Mutating a nanobody against ribosome-binding factor A

The target is ribosome-binding factor A from Carboxydothermus hydrogenoformans: MRVLASHKHERTAQAIKEAVAAIISREVKDPRLGFVSVTKVDLARDLSQAKIYISVYGSEEDKKNSFIALNSAKGFIKGELASRVRLRIMPELYFVEDPSIEYGARIMEILEGLKKEAGENESES

The starting nanobody, numbered sequentially along its chain, is: QVQLQESGGGLVQAGGSLRLSCAASEHTLDDYPMGWFRQAPGKEREFVAAIRGNGGSTYYADSVKGRFTISRDNAKRTQYLQMSSLKPEDTAVYYCAAGLLFGSPVSAENWDYWGQGTQVTVSS

The predicted pose of the binder on its target:
């Protein structure tokens, strides 16, 4: 149950994250799309769905418009994703708001403090 | 080969206005996000404003909202920063940037191309 498949699942979620980020950055031309980051992908174990967590830089209006643009582009994004990531099935994509940039910024402050204090080596390859 | 060249900097009194320009040397940047950073003496380079290549989404640092306007003219391969209601705190070297932005626009490391900088000095 714990599981040999979890490494492959995590790699698949990361591949989806990277591909979706590139597609949004280069290929989605909708003028309603603002400045966004893909912060996390939560991929269902059976690959039926993927939650794509989005952080939006700007006002509440920018956030609303960006989600409208992303949802309007969903079919296009799925098509591009299929050509970039080999999946047995294509998950349904759900664009969801990342709960807080503020929380992410606080975590980075804590990590930077720990690096300064301990000289801690963090590898993310 | 991509090069970015800023112009329009100078000395201005507080409350005044300046318009910065940034010209790109190659059409390969026509669809790229572009932006401005600034660096005051003794401080880290900080984000000012950004504009997407797709015709218009903009994003501003809180410290300049309502006073600065970023725009672009793709036919001239030039972006502009219109600065109004200038304050002494706006004194800095202003840098033009361009990049595909796979992450946050406020992080300088996410921008691929940079200009040489233009000095803006706001006197009291």
């Amino acid at each position: 149950m714990r599981v040999l498949a979890s490494h492959k699942h995590e790699r698949t979620a990361q591949a989806i994250k990277e591909a979706v980020a590139a597609i949004i950055s280069r290929e989605v031309k909708d003028p309603r799309l603002g400045f966004v980051s893909v912060t996390k992908v939560d991929l269902a174990r059976d690959l039926s769905q993927a939650k794509i967590y989005i952080s939006v830089y700007g006002s509440e209006e920018d956030k609303k418009n960006s989600f409208i643009a992303l949802n309007s582009a969903k079919g296009f994004i799925k098509g591009e994703l299929a050509s970039r990531v080999r999946l047995r099935i294509m998950p349904e994509l759900y664009f969801v708001e990342d709960p807080s940039i503020e929380y992410g910024a606080r975590i980075m402050e804590i990590l930077e403090g720990l690096k300064k204090e301990a000289g801690e080596n963090e590898s993310e390859s | 080969q991509v090069q970015l060249q800023e112009s329009g900097g100078g000395l201005v009194q507080a409350g005044g206005s300046l318009r910065l320009s940034c010209a790109a040397s190659e059409h390969t940047l026509d669809d790229y996000p572009m932006g401005w950073f600034r660096q005051a003496p003794g401080k880290e380079r900080e984000f000012v404003a950004a504009i997407r290549g797709n015709g218009g989404s903009t994003y501003y640092a809180d410290s300049v909202k309502g006073r600065f306007t970023i725009s672009r003219d793709n036919a001239k391969r030039t972006q502009y920063l219109q600065m109004s209601s200038l304050k002494p705190e706006d004194t800095a070297v202003y840098y033009c940037a361009a990049g595909l932005l796979f992450g946050s626009p406020v992080s300088a490391e996410n921008w691929d191309y940079w200009g040489q900088g233009t000095q803006v000095t706001v006197s009291s």

All complexes here are computer models, so every structure and binding outcome is a prediction rather than a measurement.

Design 1 carries Pro105Lys in CDR3 and is expected to be a weaker binder than the starting nanobody. The proline lies against the target's Phe35 and Tyr57, whereas the lysine variant cannot be placed reliably. A compact, rigid ring probably suits those aromatic side chains better than a flexible, charged chain. The starting sequence remains the working design.

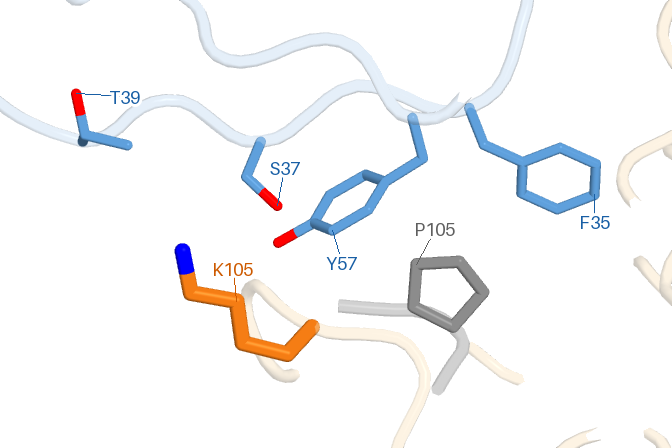
Pro105Lys overlaid on the earlier pose by target Phe35 and Tyr57, with the old side chain gray, the new one orange and target residues blue. In every panel, a dashed line is a polar contact in that particular model; the description keeps to bonds found in a majority of the models.

Design 2 tries Ser104Val, also in CDR3, and the mutation is predicted to be harmless. Serine and valine both touch the target's Tyr57. Trading a hydroxyl for a branched hydrocarbon brings no new partner, which suggests some tolerance for small side chains here. The working design keeps serine.

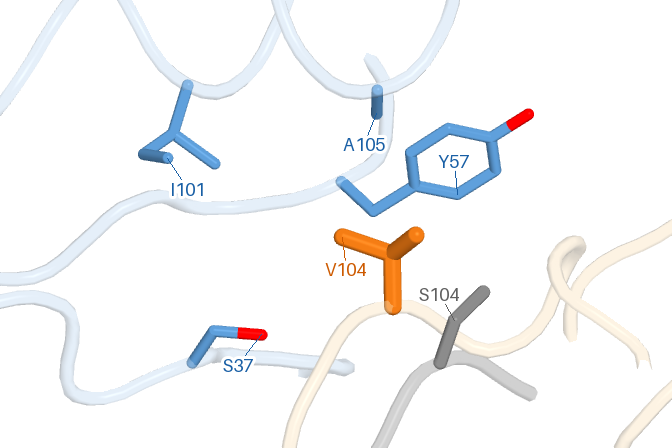
Ser104Val with target Ser37, Tyr57, Ile101 and Ala105.

Design 3 combines Arg52Lys in CDR2 with Pro105Ser, and computed binding goes down. Arg52 hydrogen-bonds to the backbone of the target's Val28 and lies along Leu33, Gly34 and Phe35. Lysine keeps the charge but lacks the flat guanidinium group, while serine gives up the ring that meets target Phe35 and Tyr57. The variant's pose is uncertain, and either change could be responsible. Neither is kept.

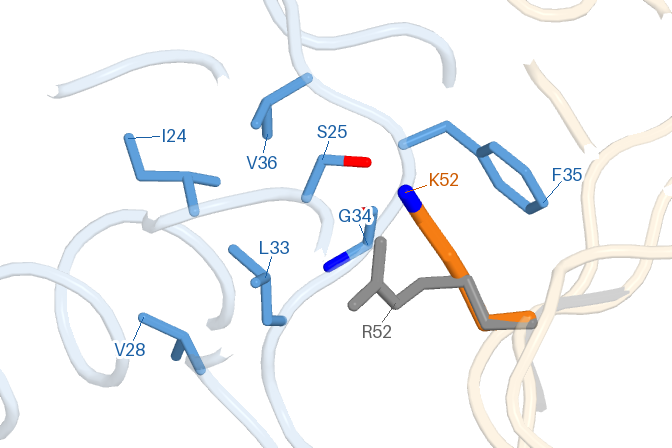
Arg52Lys overlaid on the earlier pose by target Val28, Leu33, Gly34 and Phe35.

In design 4, Ala50Asp in CDR2 is predicted to destabilize the complex. The alanine's methyl group rests on the target's Phe35, and the aspartate variant finds no convincing pose. A carboxylate pressed against an aromatic ring would likely shed water without gaining a polar partner. Alanine stays.

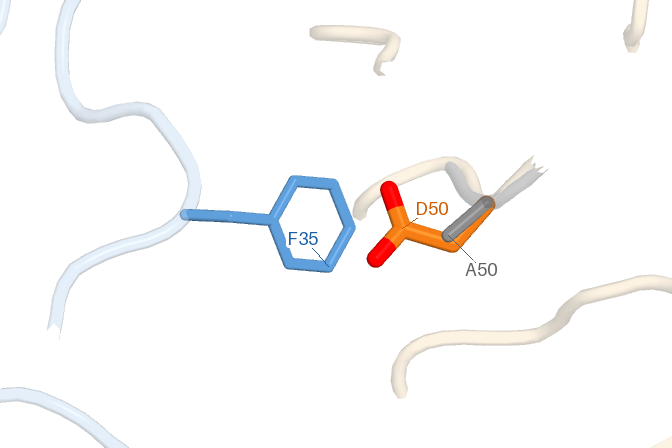
Ala50Asp overlaid on the earlier pose by target Phe35.

Design 5 makes Pro105Phe, a predicted loss. Phenylalanine might seem a natural neighbor for the target's Phe35 and Tyr57, but no dependable model of the complex emerges. With lysine also unfavorable, hydrophobicity alone seems insufficient. Proline's small size or its restraint on the loop backbone may be what matters, and it is retained.

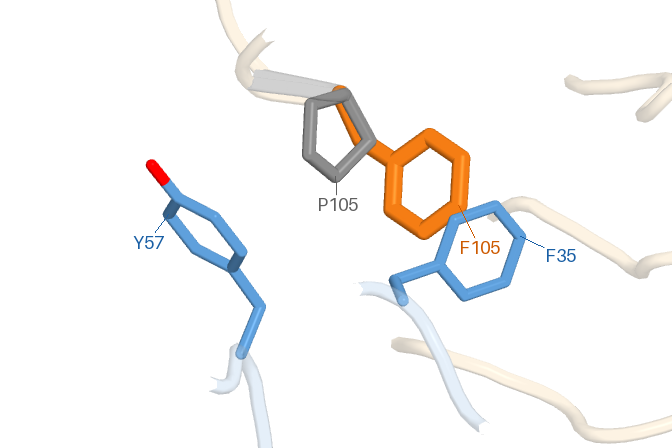
Pro105Phe overlaid on the earlier pose by target Phe35 and Tyr57.

Design 6 pairs Arg52Met with Gly103Tyr in CDR3 and is expected to bind more weakly. Methionine cannot reproduce the arginine's hydrogen bond to target Val28, and tyrosine adds a large ring where glycine only grazes target Ser37. With no reliable pose and two changes at once, the cause is unresolved. Both are dropped.

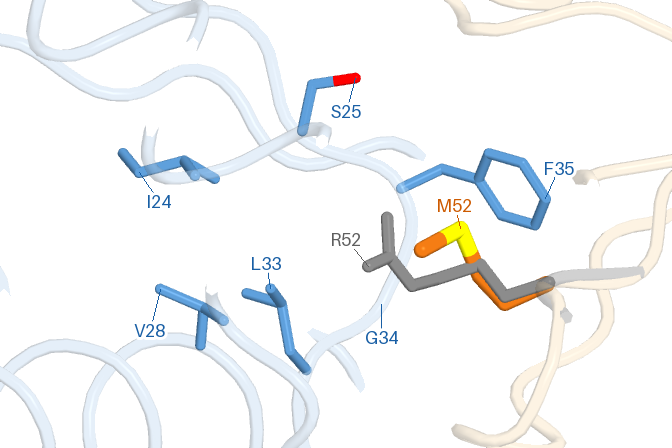
Arg52Met overlaid on the earlier pose by target Val28, Leu33, Gly34 and Phe35.

Design 7 introduces Phe102Leu in CDR3, and computed binding goes up. Both side chains contact Ala21 on a target helix, so the contacts do not explain the difference. The smaller leucine may simply fit better in this pose. This becomes the working design.

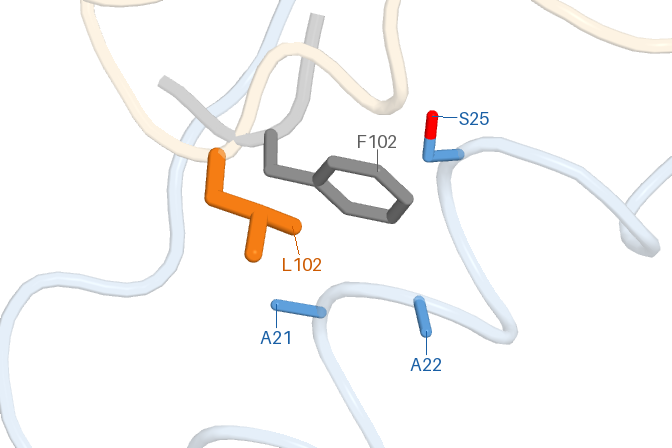
Phe102Leu with target Ala21, Ala22 and Ser25.

Design 8 brings together Tyr32Phe in CDR1 and Ile51Leu in CDR2, and the pair is predicted to be harmful. Tyr32 leans on the target's Arg26, while Ile51 only brushes Phe35. One mutation removes a hydroxyl and the other moves a branch point, yet these conservative changes leave the binding mode uncertain. Their effects cannot be separated, and neither is adopted.

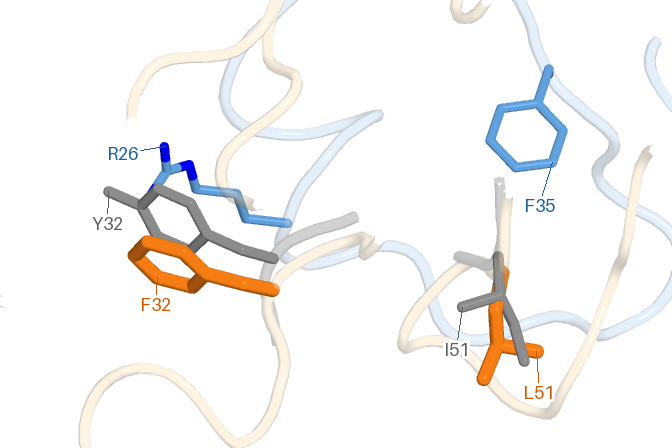
Tyr32Phe and Ile51Leu with target Arg26 and Phe35.

Design 9 tests Gly103Tyr alone and gives a predicted loss. Where glycine scarcely reaches the target's Ser37, tyrosine contacts both Ser37 and Ile101. However, the nanobody's Leu100 loses touch with target Arg26. The ring may gain its contacts at the expense of how the rest of CDR3 sits, so glycine stays.

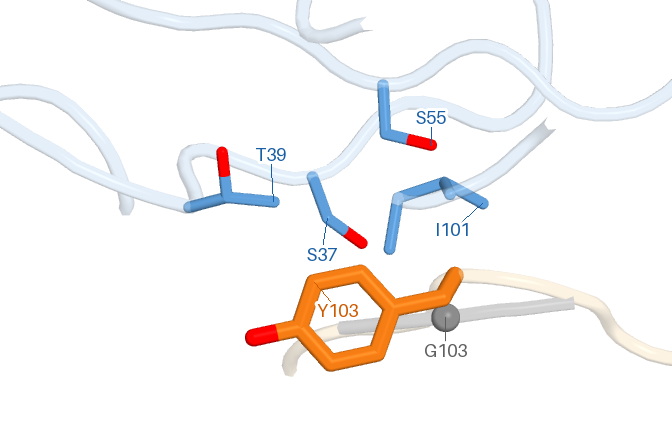
Gly103Tyr with target Ser37, Thr39 and Ile101, the old binder overlaid on the new pose.

With Arg52Ser, design 10 is expected to be a weaker binder. In the working design, the arginine hydrogen-bonds to the backbones of target Ile24 and Val28 and runs along Leu33, Gly34 and Phe35. Serine is probably too short to supply either the bonds or the nonpolar surface, and the variant has no well-defined pose. It is set aside.

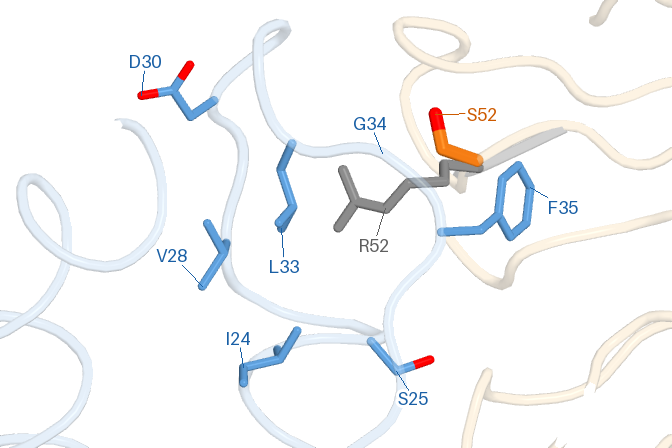
Arg52Ser overlaid on the earlier pose by target Ile24, Val28, Leu33, Gly34 and Phe35.

Design 11 combines Arg52Leu with Ser107Ala in CDR3, and together they are predicted to stabilize the complex. Leucine gives up the arginine's hydrogen bonds but keeps contact with target Phe35, and the nanobody shifts. Its Asp31 now meets target Arg26, its Pro33 meets Ser25, and its Gly53 forms a backbone-to-backbone hydrogen bond with Ser25. In exchange, the nanobody loses the hydrogen bonds from Ser57 to target Pro31 and from Leu100 to target Ser25, and Leu102 moves from target Ala21 to Glu18.

A shorter side chain that still covers Phe35 may let CDR1 and CDR2 settle against the helix. Residue 107 makes no lasting target contact as serine or alanine, but neither mutation is tested alone, so the credit belongs to the pair. Both enter the working design.

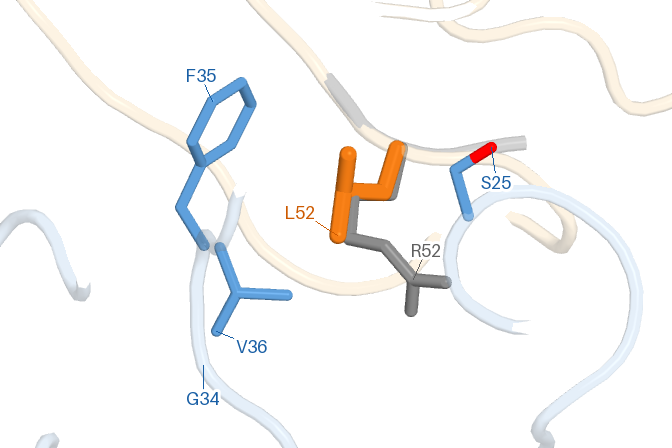
Arg52Leu with target Ser25, Gly34, Phe35 and Val36, the old binder overlaid on the new pose.

Design 12 makes Leu102Pro, and computed binding falls sharply. The leucine lies against the target's Glu18, while the proline variant cannot be positioned with confidence. Proline has less reach, lacks a backbone NH and restricts the loop's shape, any of which could disturb the approach to the helix. The mutation is discarded.

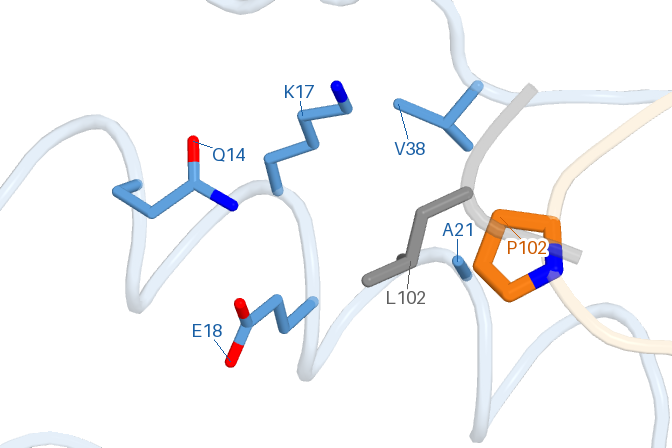
Leu102Pro with target Lys17, Glu18 and Ala21.

Design 13 carries Asp31Gly in CDR1 with Ala50His, a large predicted loss. Glycine removes the side chain that meets target Arg26, and histidine puts a bulky polar ring where a methyl group touches target Phe35. No trustworthy pose results. Crowding at position 50 would fit the aspartate result, though this pair cannot establish it. The working design is unchanged.

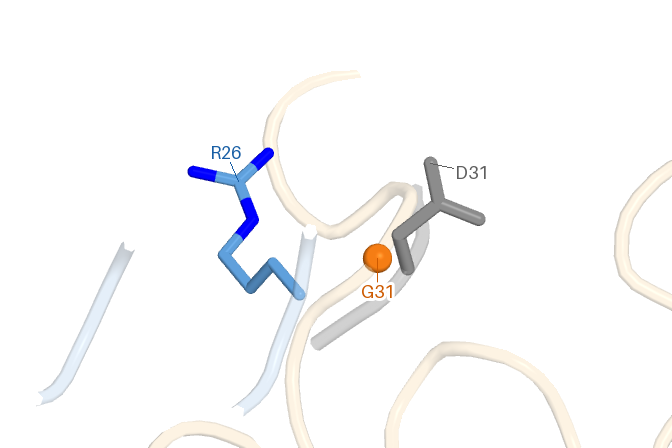
Asp31Gly overlaid on the earlier pose by target Arg26.

Design 14 applies Leu102Phe, restoring the original residue, and is expected to be a much stronger binder. The ring keeps leucine's contact with target Glu18 and also reaches Lys17, plausibly covering the hydrocarbon stems of these charged residues. The pose shifts again. The nanobody's Asp31 gains contact with target Ala22 and a backbone hydrogen bond to Ser25, though it also comes near the like-charged Glu27. Its Tyr32 and Leu100 both leave target Arg26.

Leucine is favored in design 7 and phenylalanine here, so the preferred size at position 102 appears to depend on the pose that comes with Leu52 and Ala107. This is now the working design.

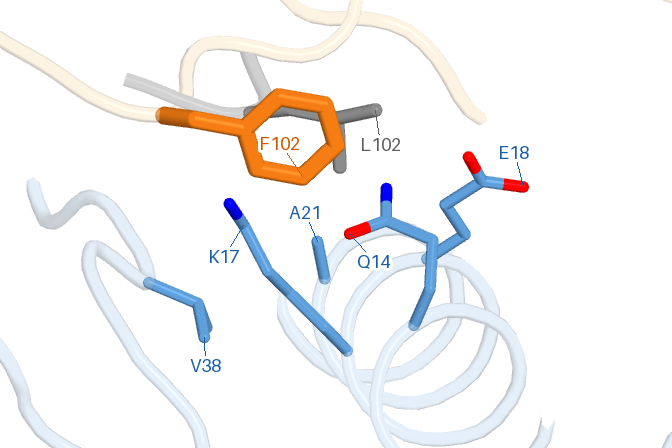
Leu102Phe with target Gln14, Lys17, Glu18 and Ala21.

In design 15, Pro33Gly in CDR1 is predicted to be very harmful. The proline rests against the target's Ser25, and with glycine the models settle on no clear arrangement. Removing the ring takes away contact surface and probably loosens the loop as well. Proline stays.

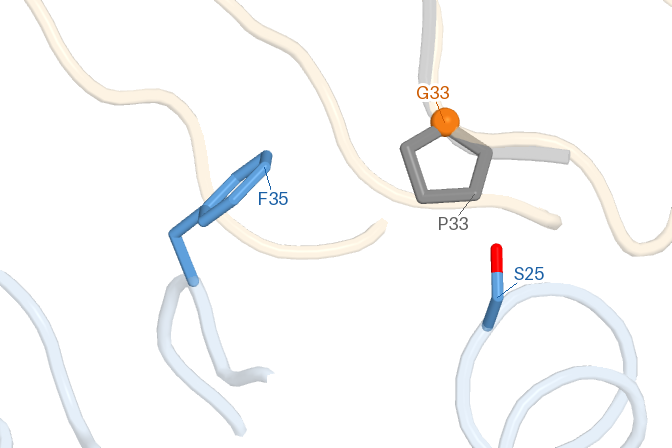
Pro33Gly overlaid on the earlier pose by target Ser25 and Phe35.

Design 16 joins Ile51Arg and Tyr59Asn, both in CDR2, and is predicted to destabilize the complex severely. Tyr59 lies against the target's Phe35 and Tyr57, an aromatic contact that a small amide is unlikely to replace. Ile51 hardly touches Phe35, but a long, charged side chain there could upset the nanobody's own packing. The pose is unreliable and the blame cannot be divided. Neither mutation is carried forward.

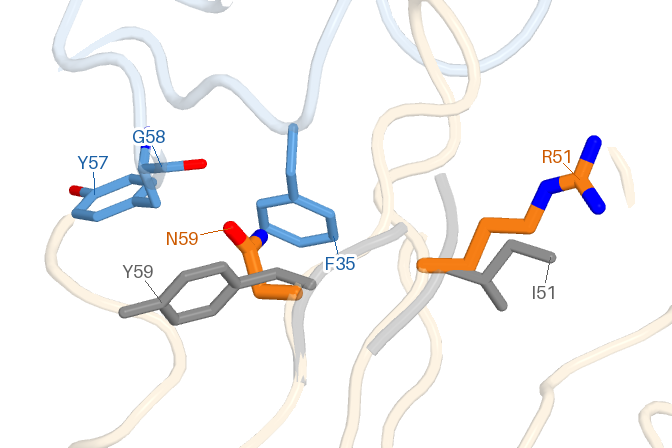
Tyr59Asn and Ile51Arg overlaid on the earlier pose by target Phe35, Tyr57 and Gly58.

Design 17 pairs Asp31Gly with Thr58Asn in CDR2, and computed binding is about the same. Asp31 touches target Ala22 and Arg26 and forms a salt bridge with Arg84, but sits near Glu27. Glycine retains only the backbone hydrogen bond to Ser25, so lost attraction and relieved repulsion may roughly cancel. Residue 58 only skims target Phe35 as either threonine or asparagine. This tolerance points toward Ala50His as the problem in design 13, although the backgrounds differ. The working design stands.

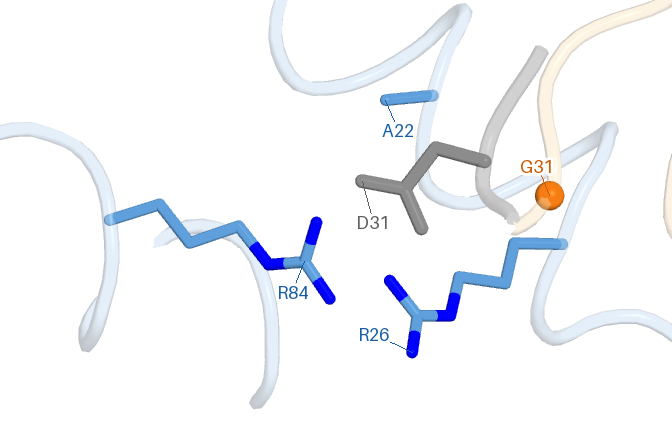
Asp31Gly with target Ala22, Arg26 and Arg84.

The best overall is design 14, which differs from the start only by Arg52Leu and Ser107Ala. Its interface is modeled with confidence, and it is expected to be a much stronger binder than the starting nanobody.

Its sequence is: QVQLQESGGGLVQAGGSLRLSCAASEHTLDDYPMGWFRQAPGKEREFVAAILGNGGSTYYADSVKGRFTISRDNAKRTQYLQMSSLKPEDTAVYYCAAGLLFGSPVAAENWDYWGQGTQVTVSS

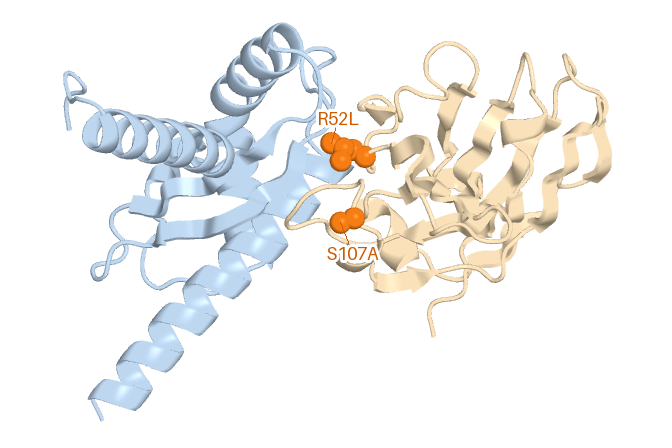
The whole final complex, with the target pale blue, the nanobody pale orange and the side chains that differ from the start as orange spheres.

The predictions favor a binder that covers the target's Phe35 and Tyr57 with closely fitted nonpolar and aromatic side chains. The nanobody's Ala50, Leu52, Tyr59, Leu101 and Pro105 surround Phe35, and Tyr59 and Pro105 also meet Tyr57. Small alanine is preferred at 50 and proline at 105. Leucine at 52 is supported in combination with Ala107.

Along the target helix from Lys17 to Arg26, the models favor phenylalanine at nanobody position 102 in the final pose, with Leu100 over Ala21 and Ala22 and a rigid Pro33 against Ser25. Main-chain hydrogen bonds complete the fit: the nanobody's Asp31, Gly53 and Asn54 bond to target Ser25, its Gly103 to target Ser37 and Tyr57, and its Ser104 to target Tyr57. The salt bridge from Asp31 appears dispensable, at least alongside Thr58Asn.

The predictions argue against aspartate at 50, serine at 52, lysine or phenylalanine at 105, tyrosine at 103, proline at 102 and glycine at 33. Changes at 32, 51 and 59 fare poorly too, but are tried only in pairs. Above all, the models favor a snug fit over added bulk or charge beside Phe35, and a side chain's merit can change when the pose does.